Side-chain requirements of a nanobody interface with AbiGI

A loop tyrosine of the bacterial abortive infection protein AbiGI lay at the heart of the site examined here, offering a binder both an aromatic ring to lean on and a backbone for hydrogen bonding. The binder was a 115-residue nanobody. All structures and binding effects described below were computed, and none was measured.

Target sequence, possibly one domain of the protein: MDYKKQIEQHLENSGGIITASYCRSKKIPTVYLSRLVREGDLQRVAEGLYISEEGMYDDYYYFQYRFKKAVFSYETALHLLGATDKIPQDMDVTVYYSYKFNKAPFGVNIHYVNKEIHGLGVVEARTMFNNPVRVYSYERTLCDFIAHEDKMDREVYVKLIRSYSKYAKRDIQALYEIATRMGIDKEVKALMEVVYE

Starting nanobody: QVQLVESGGGLVQAGGSLRLSCAASGFTHRPSRMYWYRQAPGKEREWVAAIIIGNGATEYADSVKGRFTISRDNAKNTVYLQMNSLKPEDTAVYYCYVFILDGYWGQGTQVTVSA

Co-folded model of the target and the binder:
Amino acid sequence: MDYKKQIEQHLENSGGIITASYCRSKKIPTVYLSRLVREGDLQRVAEGLYISEEGMYDDYYYFQYRFKKAVFSYETALHLLGATDKIPQDMDVTVYYSYKFNKAPFGVNIHYVNKEIHGLGVVEARTMFNNPVRVYSYERTLCDFIAHEDKMDREVYVKLIRSYSKYAKRDIQALYEIATRMGIDKEVKALMEVVYE
Amino acid sequence: QVQLVESGGGLVQAGGSLRLSCAASGFTHRPSRMYWYRQAPGKEREWVAAIIIGNGATEYADSVKGRFTISRDNAKNTVYLQMNSLKPEDTAVYYCYVFILDGYWGQGTQVTVSA
């Protein structure tokens, strides 16, 4: 198959973004990326990351490309999962305590967790440009809200569980498994009983 | 070099309207989202509105919902903030903001709403 055509098809389906890693995974010689840059059809915007002339900056994808251990969490996770129509005010990400952040941009909320639970409940979501990102599942996100040290009113937690009950991809067993791993299974059970009574 | 230039600020009486513009230049790749923030004297900069450039979806701070409208003209790389039913508490410097690998702010435009 024509490698240039494969690149062009990918750019149409990604908002104009392609990576060297994508090309390697599809066995497309990365020399084609360099060629397209010389021809002015692509611009290299980071190591191994290219954007077409008409491409848009997919801010979630670019952020996680730069900060590979940052998992989208809280309101940002719900947005990326399609579980809310609201546009998050800030970008919420979660890393483990030993992860080095040089400087976070304005509007990014960084949450820290133990490395042991950092990978718990990570799933793939797609940005509005169809680019893959890692986010916490709805189940892990509920647990994050419930475990957060700044407690909210009980009615807010009940509302979160009610919204979850409408989520088509919900997995109640996974919710309790994650809650147990995070040490909040009693709190989660209490809230679930209110909703399902 | 990325530049954001706000305009349209001024002095207006309560109940009046203003339309702010944010013209973006110097980038070859359009941002996916653009924001309006504001900063009143002695206060922290606060979020006002957001727009997703690709699909036009919008979101507003509760304090301005129903009164302010963010919109875009992608051909001009310009975002607008239509401010209606202005109140003295809307008095602030208004900034546009975009995140493109890093954060970029405009210089700000002053809005003053007299009682």

Residues are numbered sequentially along each chain, without an antibody numbering scheme. In the starting model, the nanobody's CDR1 followed the target loop containing that tyrosine, Tyr57, and reached the helix bearing Asp59 and Tyr60. CDR2 lay against the target's Met56, Ile87 and Met128. CDR3 approached Tyr57 and the helix, and joined framework aromatics around the target's Phe106. Each round introduced one nanobody mutation into the running best, initially the starting design, and was judged against it.

Round 1. I53S, in CDR2, was predicted to be damaging. Ile53 had packed against the target's Met56, which the small, polar serine hardly reached. The nanobody's Ser32 and Arg33 made additional contacts with the target's Asp59, but the design still fell behind. A hydroxyl may be a poor substitute for a hydrocarbon beside methionine, and the mutation was discarded.

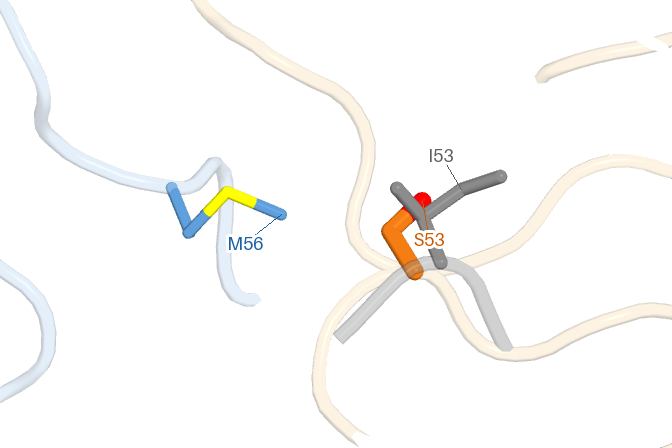
I53S beside target Met56, with the old side chain in gray, the new one in orange and the target residue in blue. Throughout, dashed lines are the polar contacts of just the one model drawn; the text goes by what most predictions agree on, which may be fewer bonds.

Round 2. T28V, in CDR1, was predicted to be tolerated, with no clear gain. Valine resembles threonine in shape but lacks its hydroxyl, so a hydrogen bond to the target's Gln43 gave way to simple packing. The nanobody's Phe99 also picked up a contact with target Met91. The hydrogen bond appeared dispensable, although Thr28 stayed in the running best.

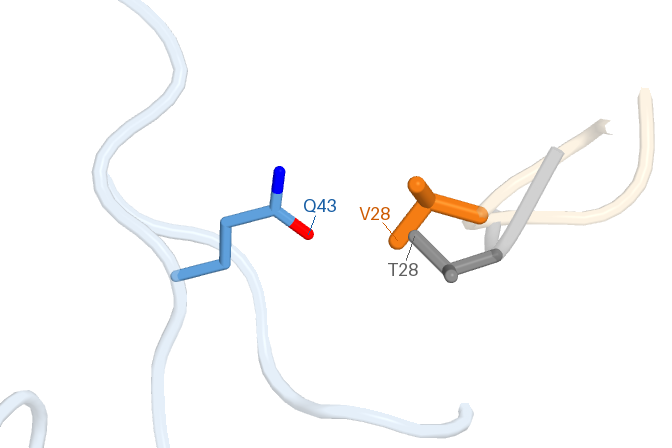
T28V shown with target Gln43.

Round 3. With I53L, the design was about as likely to bind, by the model, as before. Leucine made no consistent contact with the target, whereas isoleucine had rested on Met56. Losing that contact therefore could not by itself explain the serine result. A sizeable nonpolar residue may instead help to shape CDR2, an inference that fits both substitutions. Ile53 was retained.

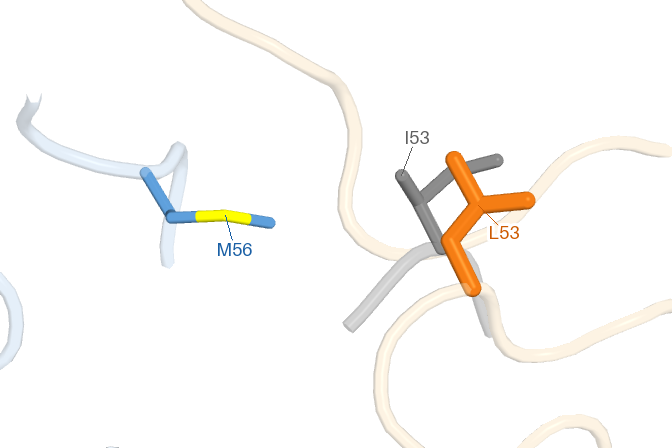
I53L shown with target Met56.

Round 4. The predicted effect of T58W, in CDR2, was neutral. Threonine had only grazed the target's Ile87, and the much larger tryptophan did no more. The position seemed to lie at the margin of the interface, where extra bulk found little to cover. The mutation was not adopted.

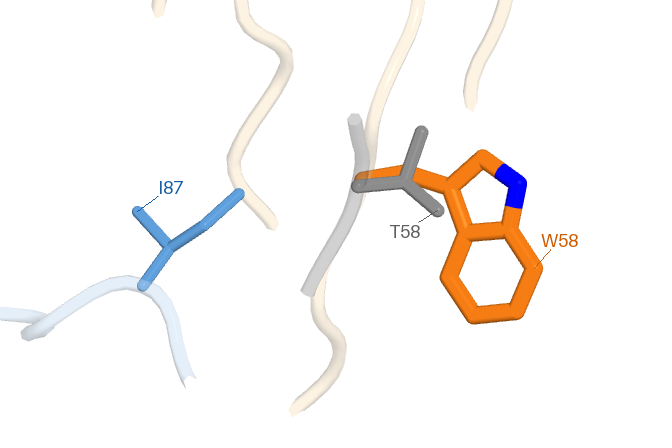
T58W shown with target Ile87.

Round 5. I52N, also in CDR2, was expected to hurt severely. Ile52 had packed against both Ile87 and Met128 of the target, and with asparagine the model could no longer place the nanobody with confidence. There were thus no reliable new contacts to inspect. An amide is costly to bury without hydrogen-bond partners, which plausibly made it unsuitable between these hydrophobic side chains. Isoleucine remained.

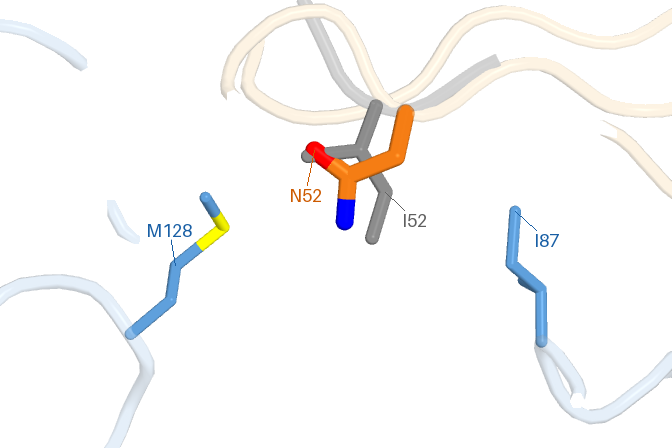
I52N shown with target Ile87 and Met128.

Round 6. The CDR2 mutation E59A scored below the running best. Alanine still packed on the target's Ile87, as glutamate had, and the nanobody's Phe99 gained contacts with target Met91 and Val108, so the contacts did not explain the decline. Glutamate's length, or its negative charge near the target's Lys86, may have contributed, although no salt bridge was modelled. Glu59 was kept.

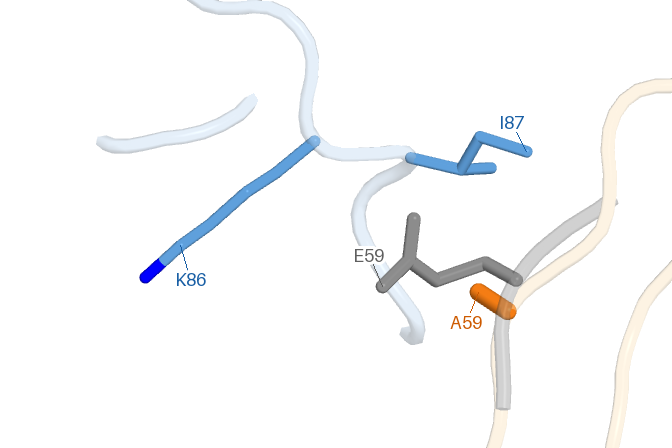
E59A shown with target Lys86 and Ile87.

Round 7. R33G, in CDR1, made the design far less likely to bind, by the model. Arg33 had formed a salt bridge with the target's Asp59 while both hydrogen bonding to and packing against Tyr60. Glycine could supply none of this, and no dependable binding arrangement emerged. Arginine's long stem and charged tip appeared well matched to an acid beside an aromatic ring, though glycine may also have loosened the loop. The mutation was rejected.

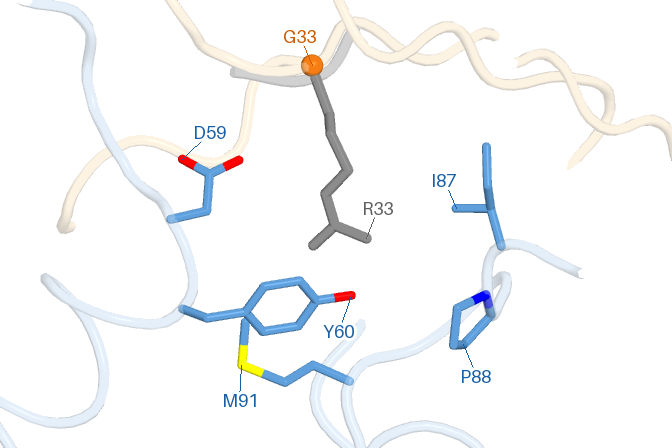
R33G shown with target Asp59, Tyr60, Ile87, Pro88 and Met91.

Round 8. G54V, in CDR2, was predicted to be advantageous. Glycine had merely brushed the target's Met56 and Met128, whereas valine packed against Met128. A compact hydrophobic side chain probably filled vacant space beside the methionine, extending the patch already covered by the nanobody's Ile52. The G54V design became the running best.

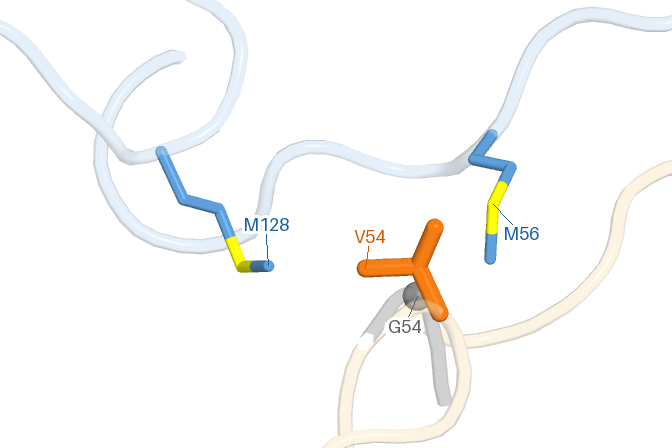
G54V shown with target Met56 and Met128.

Round 9. For Y97W, in CDR3, the predicted effect was positive. Tyr97 had packed on the target's Phe106 and hydrogen bonded to its backbone; tryptophan kept only the packing. Nearby, the nanobody's Phe99 exchanged target Pro105 for Val108, and its Leu101 lost contact with target Tyr57. The broader indole ring may have covered Phe106 well enough to outweigh the lost bond. Y97W was carried forward alongside G54V.

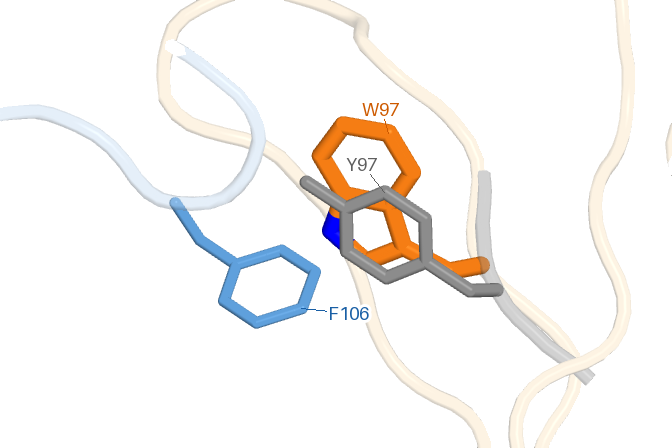
Y97W shown with target Phe106.

Round 10. A50Y, in CDR2, was expected to hurt. Alanine had scarcely met the target's Ile87, while tyrosine hydrogen bonded to its backbone and packed on both Ile87 and Gln89. However, the nanobody's Glu59 lost its packing on Ile87, and its Ser32 lost a hydrogen bond to target Asp59. The large ring seemed to win its contacts by displacing established ones, and Ala50 was left in place.

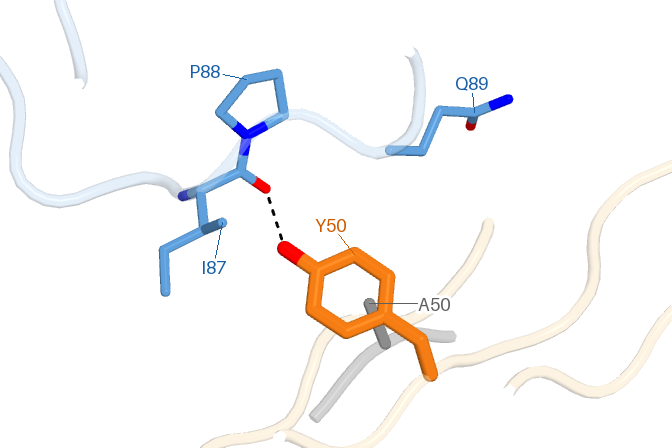
A50Y shown with target Ile87, Pro88 and Gln89.

Round 11. L101M, in CDR3, scored level with the running best. Both side chains packed on the target's Tyr62, while the residue's backbone hydrogen bond moved from target Arg66 to Tyr57. Either flexible, nonpolar side chain apparently served against the ring, and the exchange of partners brought no net benefit. Leucine was retained.

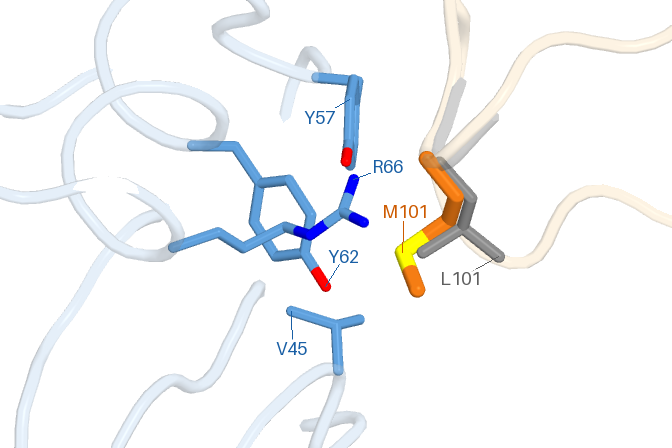
L101M shown with target Val45, Tyr57, Tyr62 and Arg66.

Round 12. The predicted effect of F99I, in CDR3, was negative. Phenylalanine had reached the target's Asp59, Phe63, Met91 and Val108, but isoleucine touched only Asp59. The shorter, branched side chain seemed to surrender a hydrophobic patch without offering anything in return. It was not taken forward.

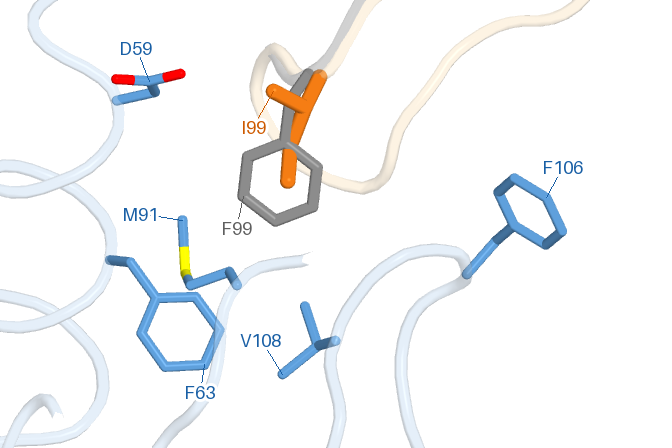
F99I shown with target Asp59, Phe63, Met91, Phe106 and Val108.

Round 13. I100A, in CDR3, was expected neither to help nor to hurt. Even alanine maintained the packing on target Tyr57. Elsewhere, the nanobody's Arg30 gained a hydrogen bond to the backbone of target Glu54, and its Val54 reached target Met56. The nanobody's Arg33 traded its salt bridge with target Asp59 for a hydrogen bond to His79, suggesting that its value did not rest on that bridge alone. The running best was unchanged.

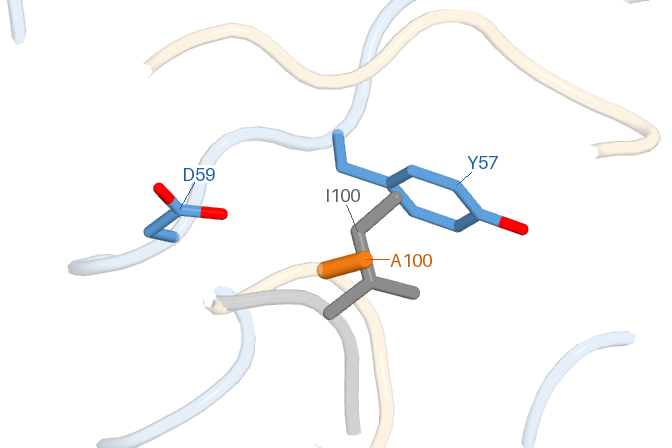
I100A shown with target Tyr57 and Asp59.

Round 14. I100L was predicted to be tolerated. Leucine lay against the target's Tyr57 just as isoleucine had. Taken with the alanine result, this suggested that the ring accepted a nonpolar neighbour with little regard for size or branching. With no advantage from either replacement, Ile100 stayed.

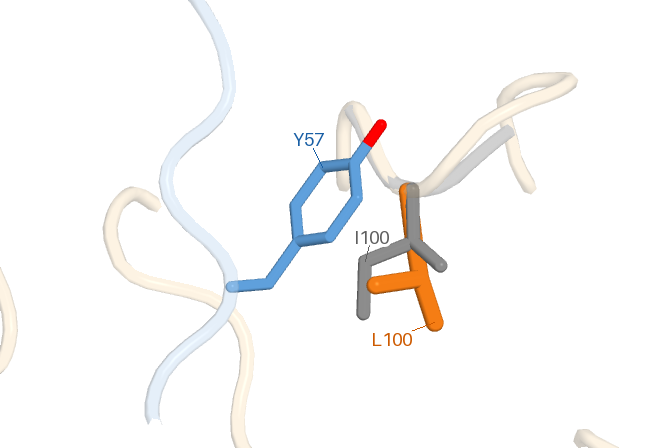
I100L shown with target Tyr57.

Round 15. V54Y, in CDR2, left the design less likely to bind, by the model. Tyrosine preserved valine's packing on the target's Met128 and added Phe129, so lost contact was not the explanation. The bulky ring or its hydroxyl may have been awkward to accommodate. Since valine had also outperformed glycine, a modest hydrophobic side chain seemed the best fit, and Val54 was kept.

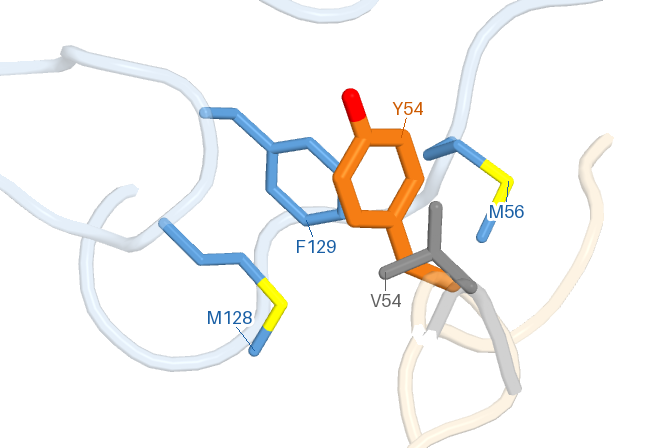
V54Y shown with target Met56, Met128 and Phe129.

Round 16. F99P, in CDR3, scored above the running best. Like isoleucine, proline kept only the packing on target Asp59, giving up Phe63, Met91 and Val108, so local contacts could not account for their opposite outcomes. In CDR1, His29 left target Gln43, packed on Gly16 and Met56, and hydrogen bonded to the Met56 backbone, while the nanobody's Ser32 lost a hydrogen bond to Asp59. Proline's constrained backbone may have set CDR3 in a shape that let the nanobody seat better, a compensation isoleucine could not offer. The mutation was adopted.

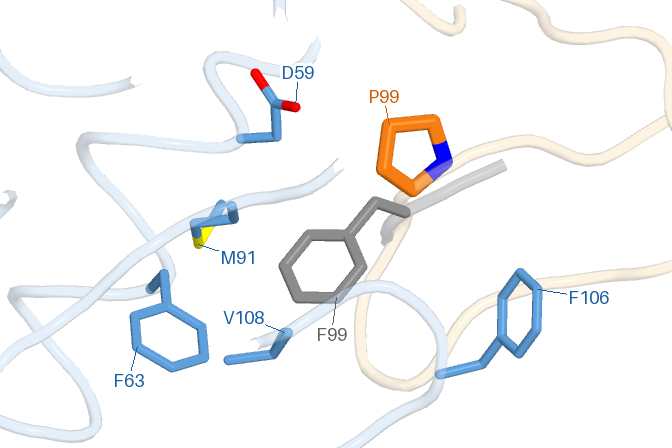
F99P shown with target Asp59, Phe63, Met91, Phe106 and Val108.

The best design overall carried G54V+Y97W+F99P. It was far more likely to bind, by the model, than the starting nanobody, and its interface was predicted with confidence.

Final nanobody: QVQLVESGGGLVQAGGSLRLSCAASGFTHRPSRMYWYRQAPGKEREWVAAIIIVNGATEYADSVKGRFTISRDNAKNTVYLQMNSLKPEDTAVYYCWVPILDGYWGQGTQVTVSA

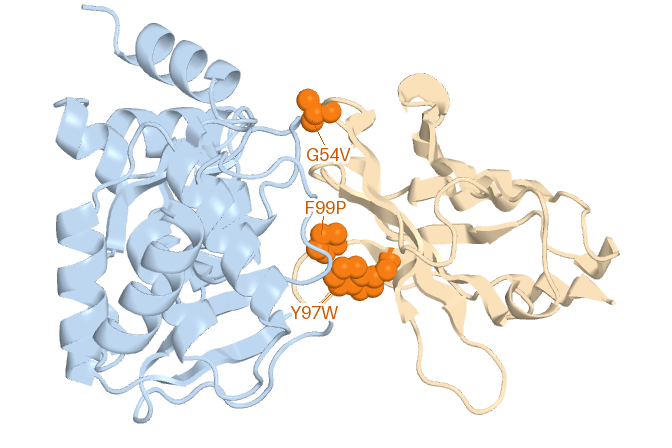
The final complex, with the target in pale blue, the nanobody in pale orange and the side chains that differ from the start as orange spheres.

Taken together, the predictions favoured a binder anchored by arginine at position 33, facing the target's Asp59 and Tyr60, and by hydrophobic isoleucine at 52, against the target's Ile87 and Met128. They also preferred compact valine at binder position 54, beside the target's methionines, broad tryptophan at 97, on target Phe106, and proline at 99. In the final model, binder residues 29, 30 and 32 hydrogen bonded to the target backbone around Met56 and Tyr57, and binder Asp102 paired with target Arg66, although none of these positions was varied.

Elsewhere in the binder, the predictions favoured a sizeable aliphatic residue at 53, glutamate over alanine at 59 and a small residue at 50, while positions 28, 58, 100 and 101 accepted the replacements tried. They argued against polar substitutions at 52 and 53, removal of the side chain at 33, isoleucine at 99 and tyrosine at 50 or 54, where added contacts came with a poorer predicted outcome.